# Mutating a minibinder against a bacterial N-acetyltransferase

The binder covers an exposed β-strand edge and a neighboring, largely hydrophobic helix face on its target, UDP-4-amino-4,6-dideoxy-N-acetyl-beta-L-altrosamine N-acetyltransferase from Campylobacterales. It is a 66-residue minibinder whose third strand pairs with that edge while its helix lies alongside. All structures and effects on binding described here are computational predictions rather than measurements.

Target sequence: MQILLLVRGGGQIIDAICLELENYVDLRECEHKEILKYRNDLRVKSNLYNQHEISFNEHFAFVESLKHNPNKQYFAIKFCSQIIGSVNFIFRNAKEVEFGFFANPNLKVGGIGRVLEQISLFYVFHILGAKRLCLEVFCSNKAVINLHKKFGFLSNGTKLVGNKEVLEMSLKR

Starting binder sequence: MVIVIFLRIGGRRYVLVVEALPNKVRFTLTLVDDDDDDDDDDDDSFSSRLVRAFLLLRYWQRRRRR

Predicted starting complex, target first:
């Protein structure tokens, strides 16, 4: 669809800002390599459950599996054609969605996590129409826990994943 | 699905267009009118916060390119 209204506002159209969530299944190979490089960065993978380095062949197989699994959505987040991060959604059922994200670790943007969370909330609640958004975060990751609390997430308890304690949080619509 | 949201932030008018397709969601934010009015109220709605986040990213992107 075109944005026809933009050409009628007194003849002035000033820089458009474009942000896209693009499904991993539609990314080009170079974009997959870029995402994987960010995923494998120590600053990113140290906050994820699977901390071993992911090979491109492992990543490719994962992406192929996504083509046949309607319960998982993985997106590159592109800001003006630049990949700034990744967000994923796992559908527990029609009303409950689990999510996670990571930023391009080389971005020096204060508050990038808040931006990514804001985009995720819009998608889940206004586009998907879910009722509850859930997440898991290492208890040691106080900064990310505080970020989620500022968006209204409440703690639902803890569990162990491997030998690390994980906080479960959720937000209702 | 297409959502069109008109916003006023800091005395400026914006249009946010959200296009949702099965494998892609595109957010397009455009400044429509730079200084057209007498109502300077900032909106704290969810849409306004999203737009402010996009403007922050734009500011950061411009600084990095320098």
């Amino acid at each position: 669809m075109q944005i026809l209204l933009l050409v009628r506002g007194g003849g002035q159209i000033i820089d458009a800002i474009c942000l896209e969530l693009e499904n991993y299944v539609d990314l080009r190979e170079c974009e997959h390599k870029e995402i994987l490089k960010y995923r494998n960065d120590l600053r990113v993978k140290s906050n994820l459950y699977n901390q071993h380095e992911i090979s491109f062949n492992e990543h490719f197989a994962f992406v192929e599996s996504l083509k046949h699994n309607p319960n998982k959505q993985y997106f590159a987040i592109k800001f003006c054609s630049q990949i700034i991060g990744s967000v994923n959604f796992i559908f527990r059922n029609a009303k409950e969605v689990e999510f996670g994200f990571f930023a391009n670790p080389n971005l020096k943007v204060g508050g990038i996590g808040r931006v990514l969370e804001q985009i995720s909330l819009f998608y889940v609640f206004h586009i998907l129409g879910a009722k509850r958004l859930c997440l898991e975060v290492f208890c040691s990751n106080k900064a990310v826990i505080n970020l989620h609390k500022k968006f209204g997430f409440l703690s639902n308890g803890t569990k162990l994943v491997g030998n690390k304690e994980v906080l479960e949080m959720s937000l209702k619509r | 699905m297409v959502i069109v949201i008109f916003l006023r932030i800091g005395g400026r008018r914006y249009v946010l267009v959200v296009e949702a397709l099965p494998n892609k969601v595109r957010f397009t934010l455009t400044l429509v009118d730079d200084d057209d009015d007498d109502d300077d109220d900032d909106d704290d709605s969810f849409s306004s916060r999203l737009v402010r986040a996009f403007l922050l990213l734009r500011y950061w992107q411009r600084r990095r390119r320098r």

Each design adds mutations to the parent, meaning the best binder so far.

1. If I introduce F27L, V32T, L57F and Q61D, does predicted binding go down? Yes, it drops, and the starting design remains the parent. On the binder's third strand, L27 keeps the backbone hydrogen bond to target L19, but its side chain trades contact with that residue for target I119. In the binder's helix, F57 reaches more of the target, adding I84 and I112, while binder F54 loses target I119. The drop cannot be assigned to any one mutation from this design.

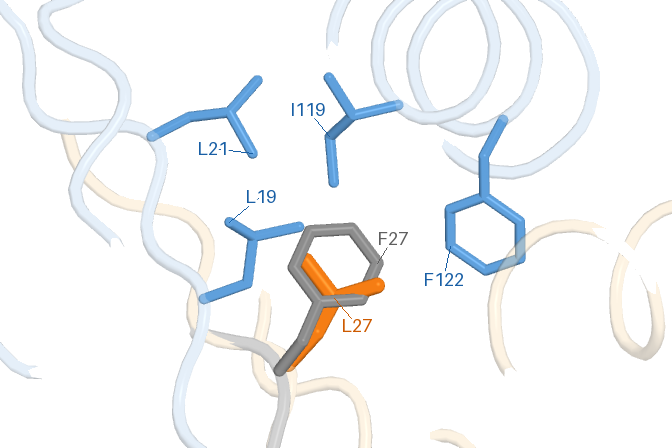
F27L beside target L19, L21, I119 and F122, with the old side chain gray, the new one orange and the target's residues blue. Dashes in these pictures mark polar contacts in a single prediction; the description keeps to bonds found in a majority of the models.

2. After R64N, is the binder predicted to bind more or less avidly? Apparently neither; binding looks unchanged, and the parent stays. Near the end of the binder's helix, R64 hydrogen-bonds to target Q82, whereas the shorter asparagine finds no lasting partner. That bond seems to be worth little, perhaps because water can readily replace it.

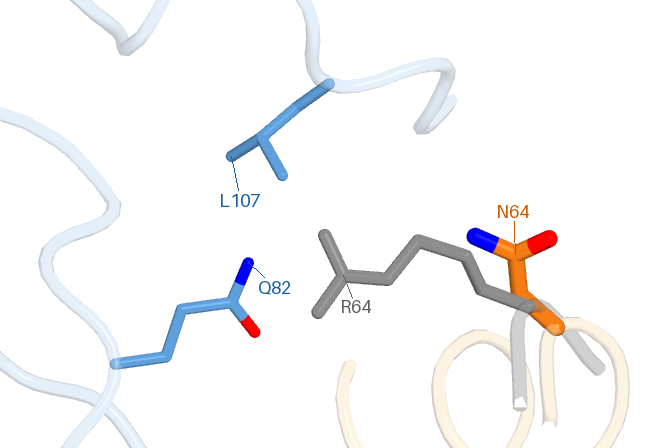
R64N with target Q82 and L107.

3. True or false: F27L alone strengthens predicted binding. False; binding gets weaker, and the mutation is dropped. Leucine preserves the backbone bond to target L19 and still touches target L19 and F122. Nearby, binder L50 loses target Q118, and binder F54 exchanges target I119 for I17 and C18. A short, branched side chain may fill this space less well than the flat ring, disturbing how the helix sits.

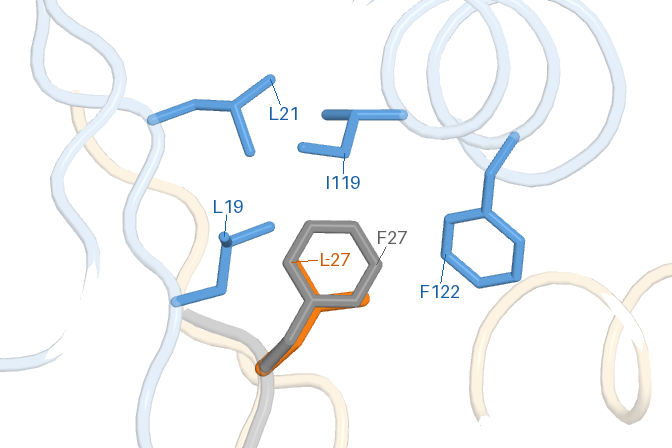
F27L among target L19, L21, I119 and F122.

4. If I introduce R26T, does modelled binding fall? No, it holds steady, and the parent is retained. On the pairing strand, binder R26 lies against target C18 and forms a salt bridge with target E20. Threonine touches only the glutamate and carries no charge. Binder K24, however, turns from target E22 to form its own salt bridge with target E20, which may offset the loss.

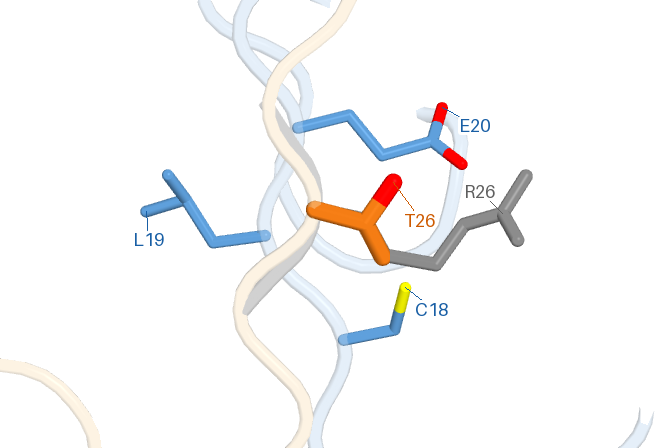
R26T opposite target C18, L19 and E20.

5. After F46G, is the binder expected to hold the target more or less avidly? Neither, it appears, so the parent stands. F46, in the binder's helix, rests against target L121, F122 and H126, and glycine gives up all of this. The contacts alone do not explain why that costs so little, but they show that a large residue can touch the target without being needed.

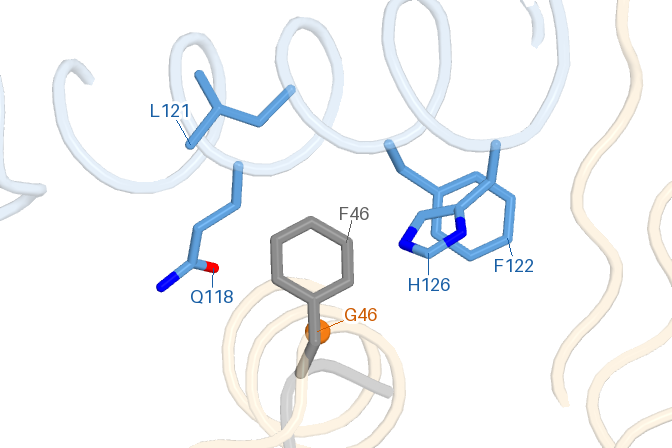
F46G near target Q118, L121, F122 and H126.

6. True or false: R26K strengthens computed binding. False; binding is essentially unchanged, and arginine stays. Lysine keeps the positive charge and still touches target E20, but the salt bridge and the contact with target C18 disappear. Since no replacement bridge forms this time, the result suggests that the interface depends little on this charge pair.

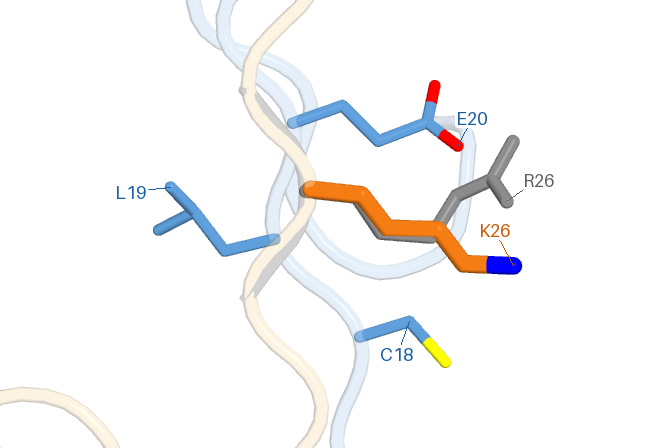
R26K alongside target C18, L19 and E20.

7. If I introduce R49V, does predicted binding go down? No, it stays about level, and the parent is kept. R49 in the binder's helix only grazes target Q118, while valine settles against it. A small nonpolar contact with a polar side chain probably buries too little hydrophobic surface to matter.

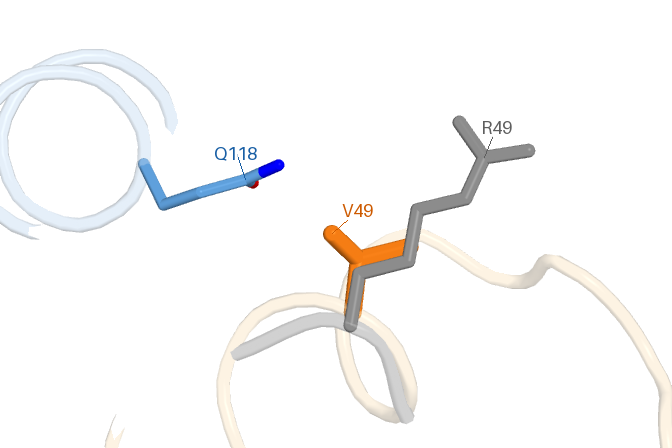
R49V next to target Q118.

8. After L29V and F54V, does the modelled binder bind more or less avidly? More avidly, it seems, and this design becomes the parent. Binder V29 keeps the strand's backbone bond to target I17 but gives up side-chain contact with it. From the binder's helix, V54 now touches target I17 and L19, where phenylalanine touched L19 and I119. Binder F27 also gains target I127. The smaller side chains may let strand and helix fit the target better together, though neither mutation is tested alone.

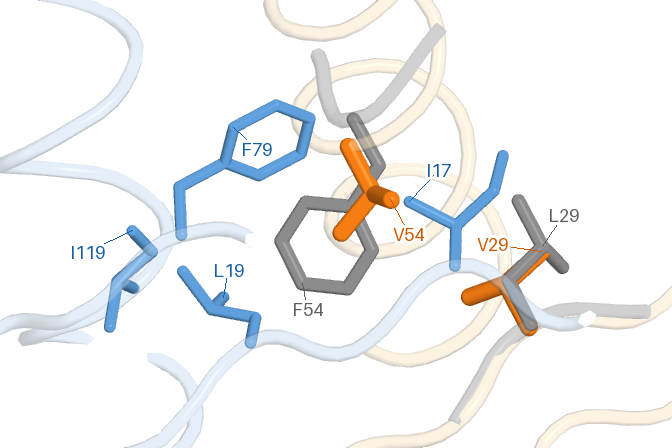
F54V and L29V with target I17, L19, F79 and I119.

9. True or false: F46E strengthens predicted binding. True, binding improves, and E46 is carried forward. In the parent, the ring of binder F46 lies against target F122, F125 and R173. Glutamate instead forms a salt bridge with target R173 and touches target H126. Removing the ring made little difference in design 5, so the gain plausibly comes from giving that arginine a partner of opposite charge.

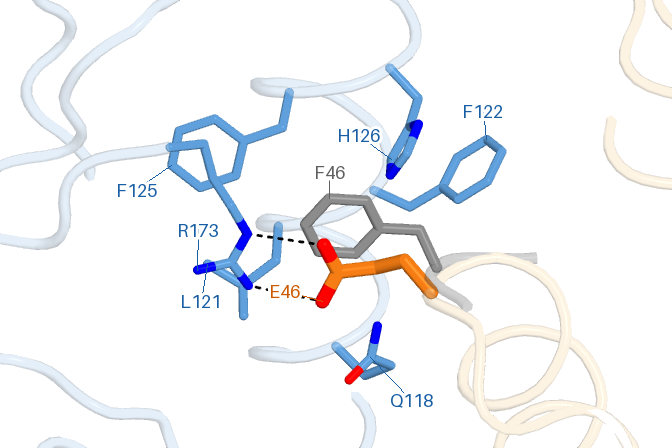
F46E amid target Q118, L121, F122, F125, H126 and R173.

10. If I introduce S47P, does computed binding drop? No, it holds steady, and the parent is unchanged. Binder S47, early in the helix, only brushes target F122, and proline makes fuller contact with that ring. Proline is often tolerated near the start of a helix, which may be why it does no harm, but the added contact brings no clear benefit.

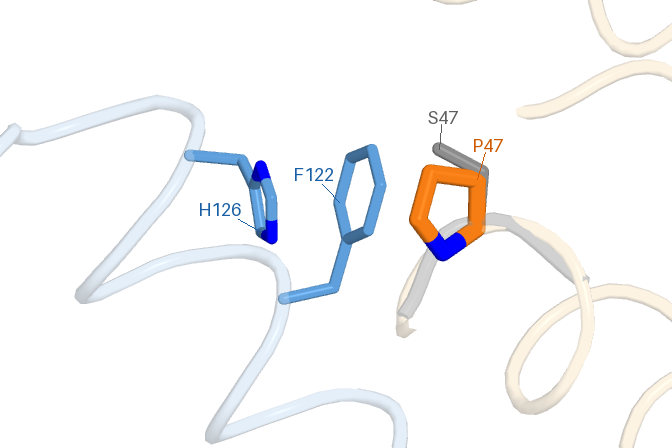
S47P beside target F122 and H126.

11. After K24R, is the binder predicted to bind more or less avidly? Apparently neither, so the parent keeps its lysine. At the start of the pairing strand, binder K24 touches target E22, and arginine turns that contact into a salt bridge. As at binder position 26, charge pairing with this acidic stretch seems to count for little, possibly because water competes for the same groups.

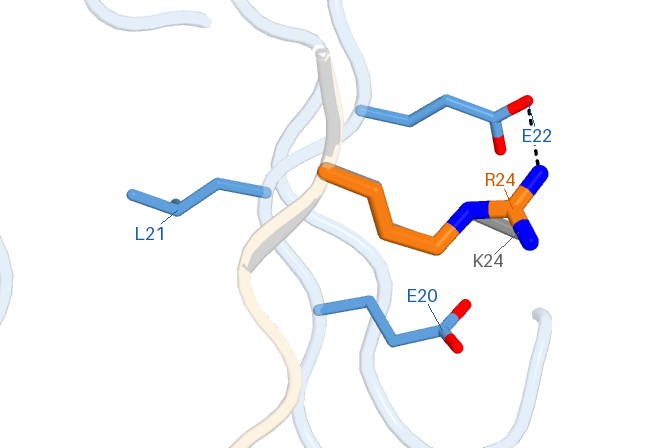
K24R facing target E20, L21 and E22.

12. True or false: S47N with L50F strengthens modelled binding. False; binding gets weaker, and the parent stays. Binder N47, like the serine, hardly reaches target F122. Binder L50 sits against target I119 and F122, whereas F50 meets Q118 and I119. Meanwhile binder F27 loses target L21 and I127. In this setting the new ring may disturb the packing around F27, but its effect cannot be separated from that of the asparagine.

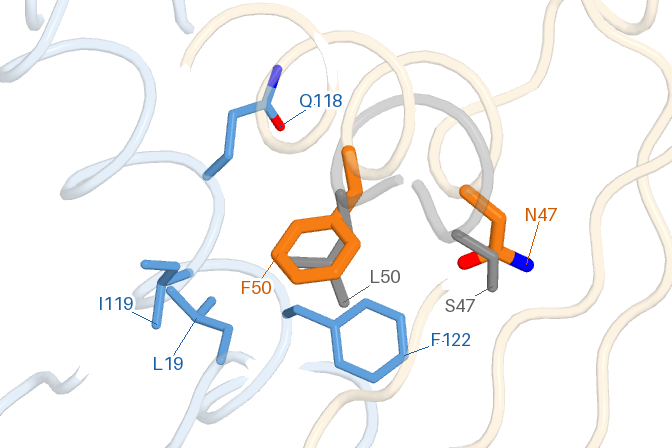
L50F and S47N with target L19, Q118, I119 and F122.

13. If I introduce F27I, L31M, A53V and R64V, does predicted binding go down? Yes, it drops, and none is kept. Binder I27 holds on to target L19 and F122 but misses target L21 and I127. Binder M31 adds a backbone bond to target D15, binder V53 adds contact with target Q118, and binder position 64 remains marginal. Reduced reach at position 27 is a likely cause, in line with design 3, though it is not isolated here.

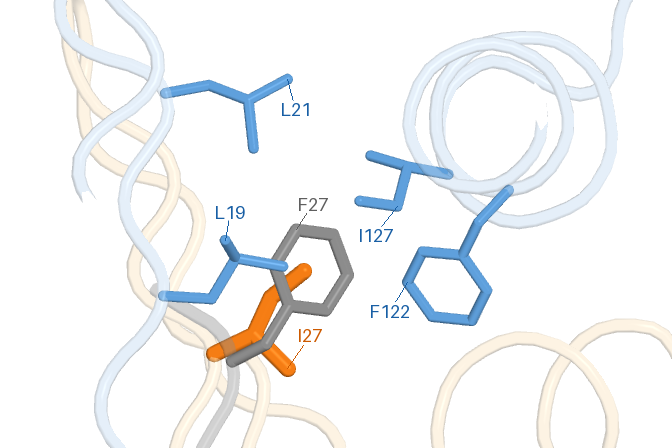
F27I among target L19, L21, F122 and I127.

14. After D33Y and V54I, is the binder expected to bind more or less avidly? Neither; binding looks unchanged, and the parent stands. In the loop after the pairing strand, binder Y33 lies against target V7 and R8 and hydrogen-bonds to the backbone of the latter, which aspartate scarcely reached. Binder I54 touches target I17 and L19 just as valine did. Binder R58 loses its salt bridge with target D15, so gains and losses may cancel.

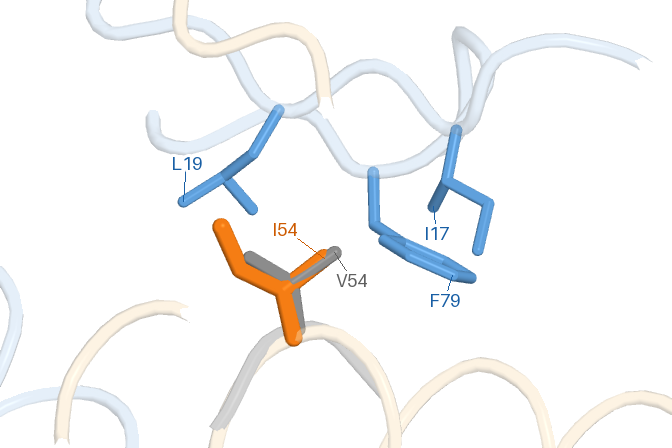
V54I near target I17, L19 and F79.

15. True or false: A20E with V25K strengthens predicted binding. False; binding gets far weaker, and the design is discarded. In the parent, binder V25 makes a backbone bond to target L21 and nestles against target L21 and Y123, while binder A20, on the second strand, skims target I127. The mutant cannot be placed reliably on the target, so its contacts are unknown. Burying charge against this hydrophobic patch would probably be costly, and either mutation or both could be responsible.

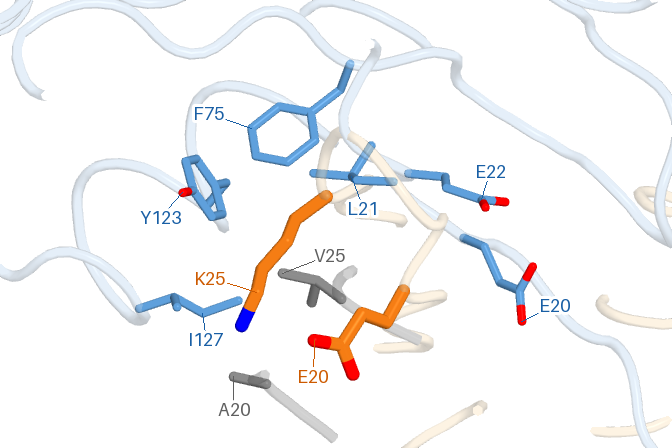
V25K and A20E overlaid on the parent's bound position, with target E20, L21, E22, F75, Y123 and I127.

16. If I introduce I3E, K24R, T30I and L50F, does computed binding fall? No, it rises, and all four pass into the new parent. On the first strand, binder E3 hydrogen-bonds to target H126, where isoleucine had no stable contact. Binder I30 lies against target I3 and I13, where threonine only skirted the surface, and binder L31 gains a backbone bond to target I14. Binder R24 has just a loose touch on target E22 and its neighbors. Binder F50 keeps target I119 and F122 and adds L19, unlike in design 12. The ring's fit therefore seems to depend on its surroundings, and no single mutation can claim the gain.

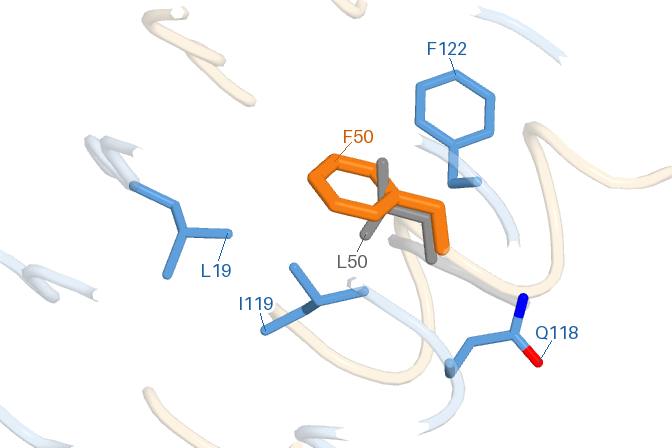
L50F beside target L19, Q118, I119 and F122.

17. After F27A and R49K, does the modelled binder bind more or less avidly? Far less avidly, it seems, and the parent is retained. Binder A27 keeps the backbone bond but loses the ring's contacts with target L19, L21, F122 and I127, and the binder moves on the target. Binder K49 loses target Q118, along with arginine's closeness to the like-charged target R173. Since position 49 tolerated valine earlier, the emptied hydrophobic pocket is the likelier cause.

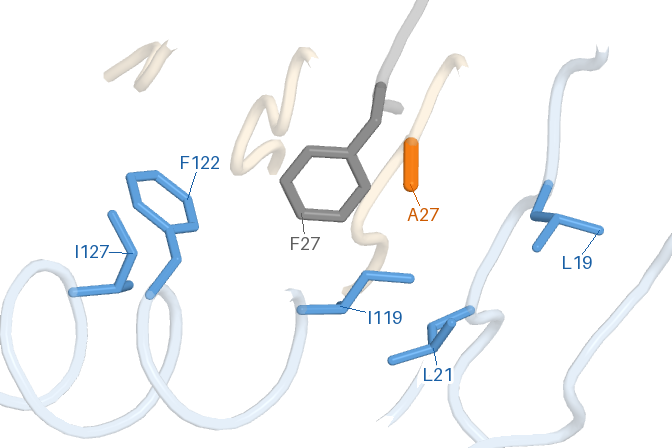
F27A with target L19, L21, I119, F122 and I127.

18. True or false: F27M, V32T, E46L and A53E together strengthen predicted binding. False; binding is essentially unchanged, and the parent stays. Long, flexible binder M27 still reaches target L19, L21 and F122, and binder V18 picks up target I127. Binder T32 exchanges target V7 and G11 for Q12. Binder L46 trades the salt bridge with target R173 for broader contact with the target helix, while binder E53 gains a bridge to target R114. Methionine may be a passable substitute for the ring, or the other mutations may mask its cost.

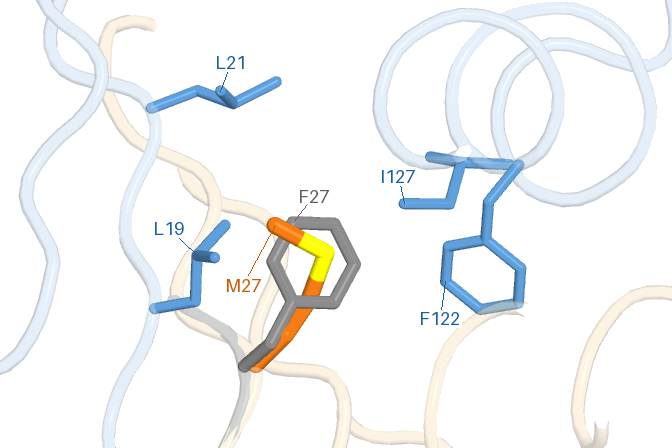
F27M among target L19, L21, F122 and I127.

Design 16 is the best overall and is predicted to bind far better than the start. It carries I3E, K24R, L29V, T30I, F46E, L50F and F54V.

Final binder sequence: MVEVIFLRIGGRRYVLVVEALPNRVRFTVILVDDDDDDDDDDDDSESSRFVRAVLLLRYWQRRRRR

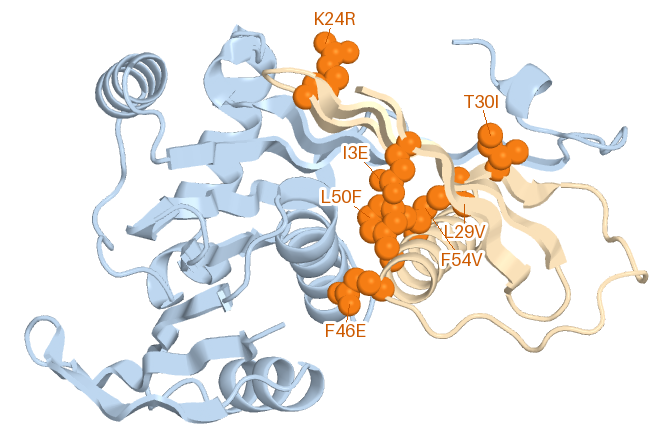
The whole final complex, with the target pale blue, the binder pale orange and the side chains that differ from the start as orange spheres.

The predictions favor a binder that pairs its backbone with the target's strand edge, through binder positions 23 to 33, and covers the adjoining hydrophobic surface. Binder position 27 is the clearest anchor. It favors phenylalanine, reaching target L19, L21, F122 and I127; designs with leucine, isoleucine or alanine there all fare worse, while methionine is tolerated in one combination. Small nonpolar residues suit binder positions 20 and 25, and charging both is best avoided.

In the binder's helix, the predictions favor glutamate at 46, opposite target R173. Valines at binder positions 29 and 54 are favored as a pair. Glutamate at 3, isoleucine at 30 and phenylalanine at 50 are supported only as part of a group, and F50 combined with N47 is one to avoid. The single mutations tried at binder positions 24, 26, 47, 49 and 64 leave predicted binding about level, so an added contact is not, by itself, a reason to expect a better binder.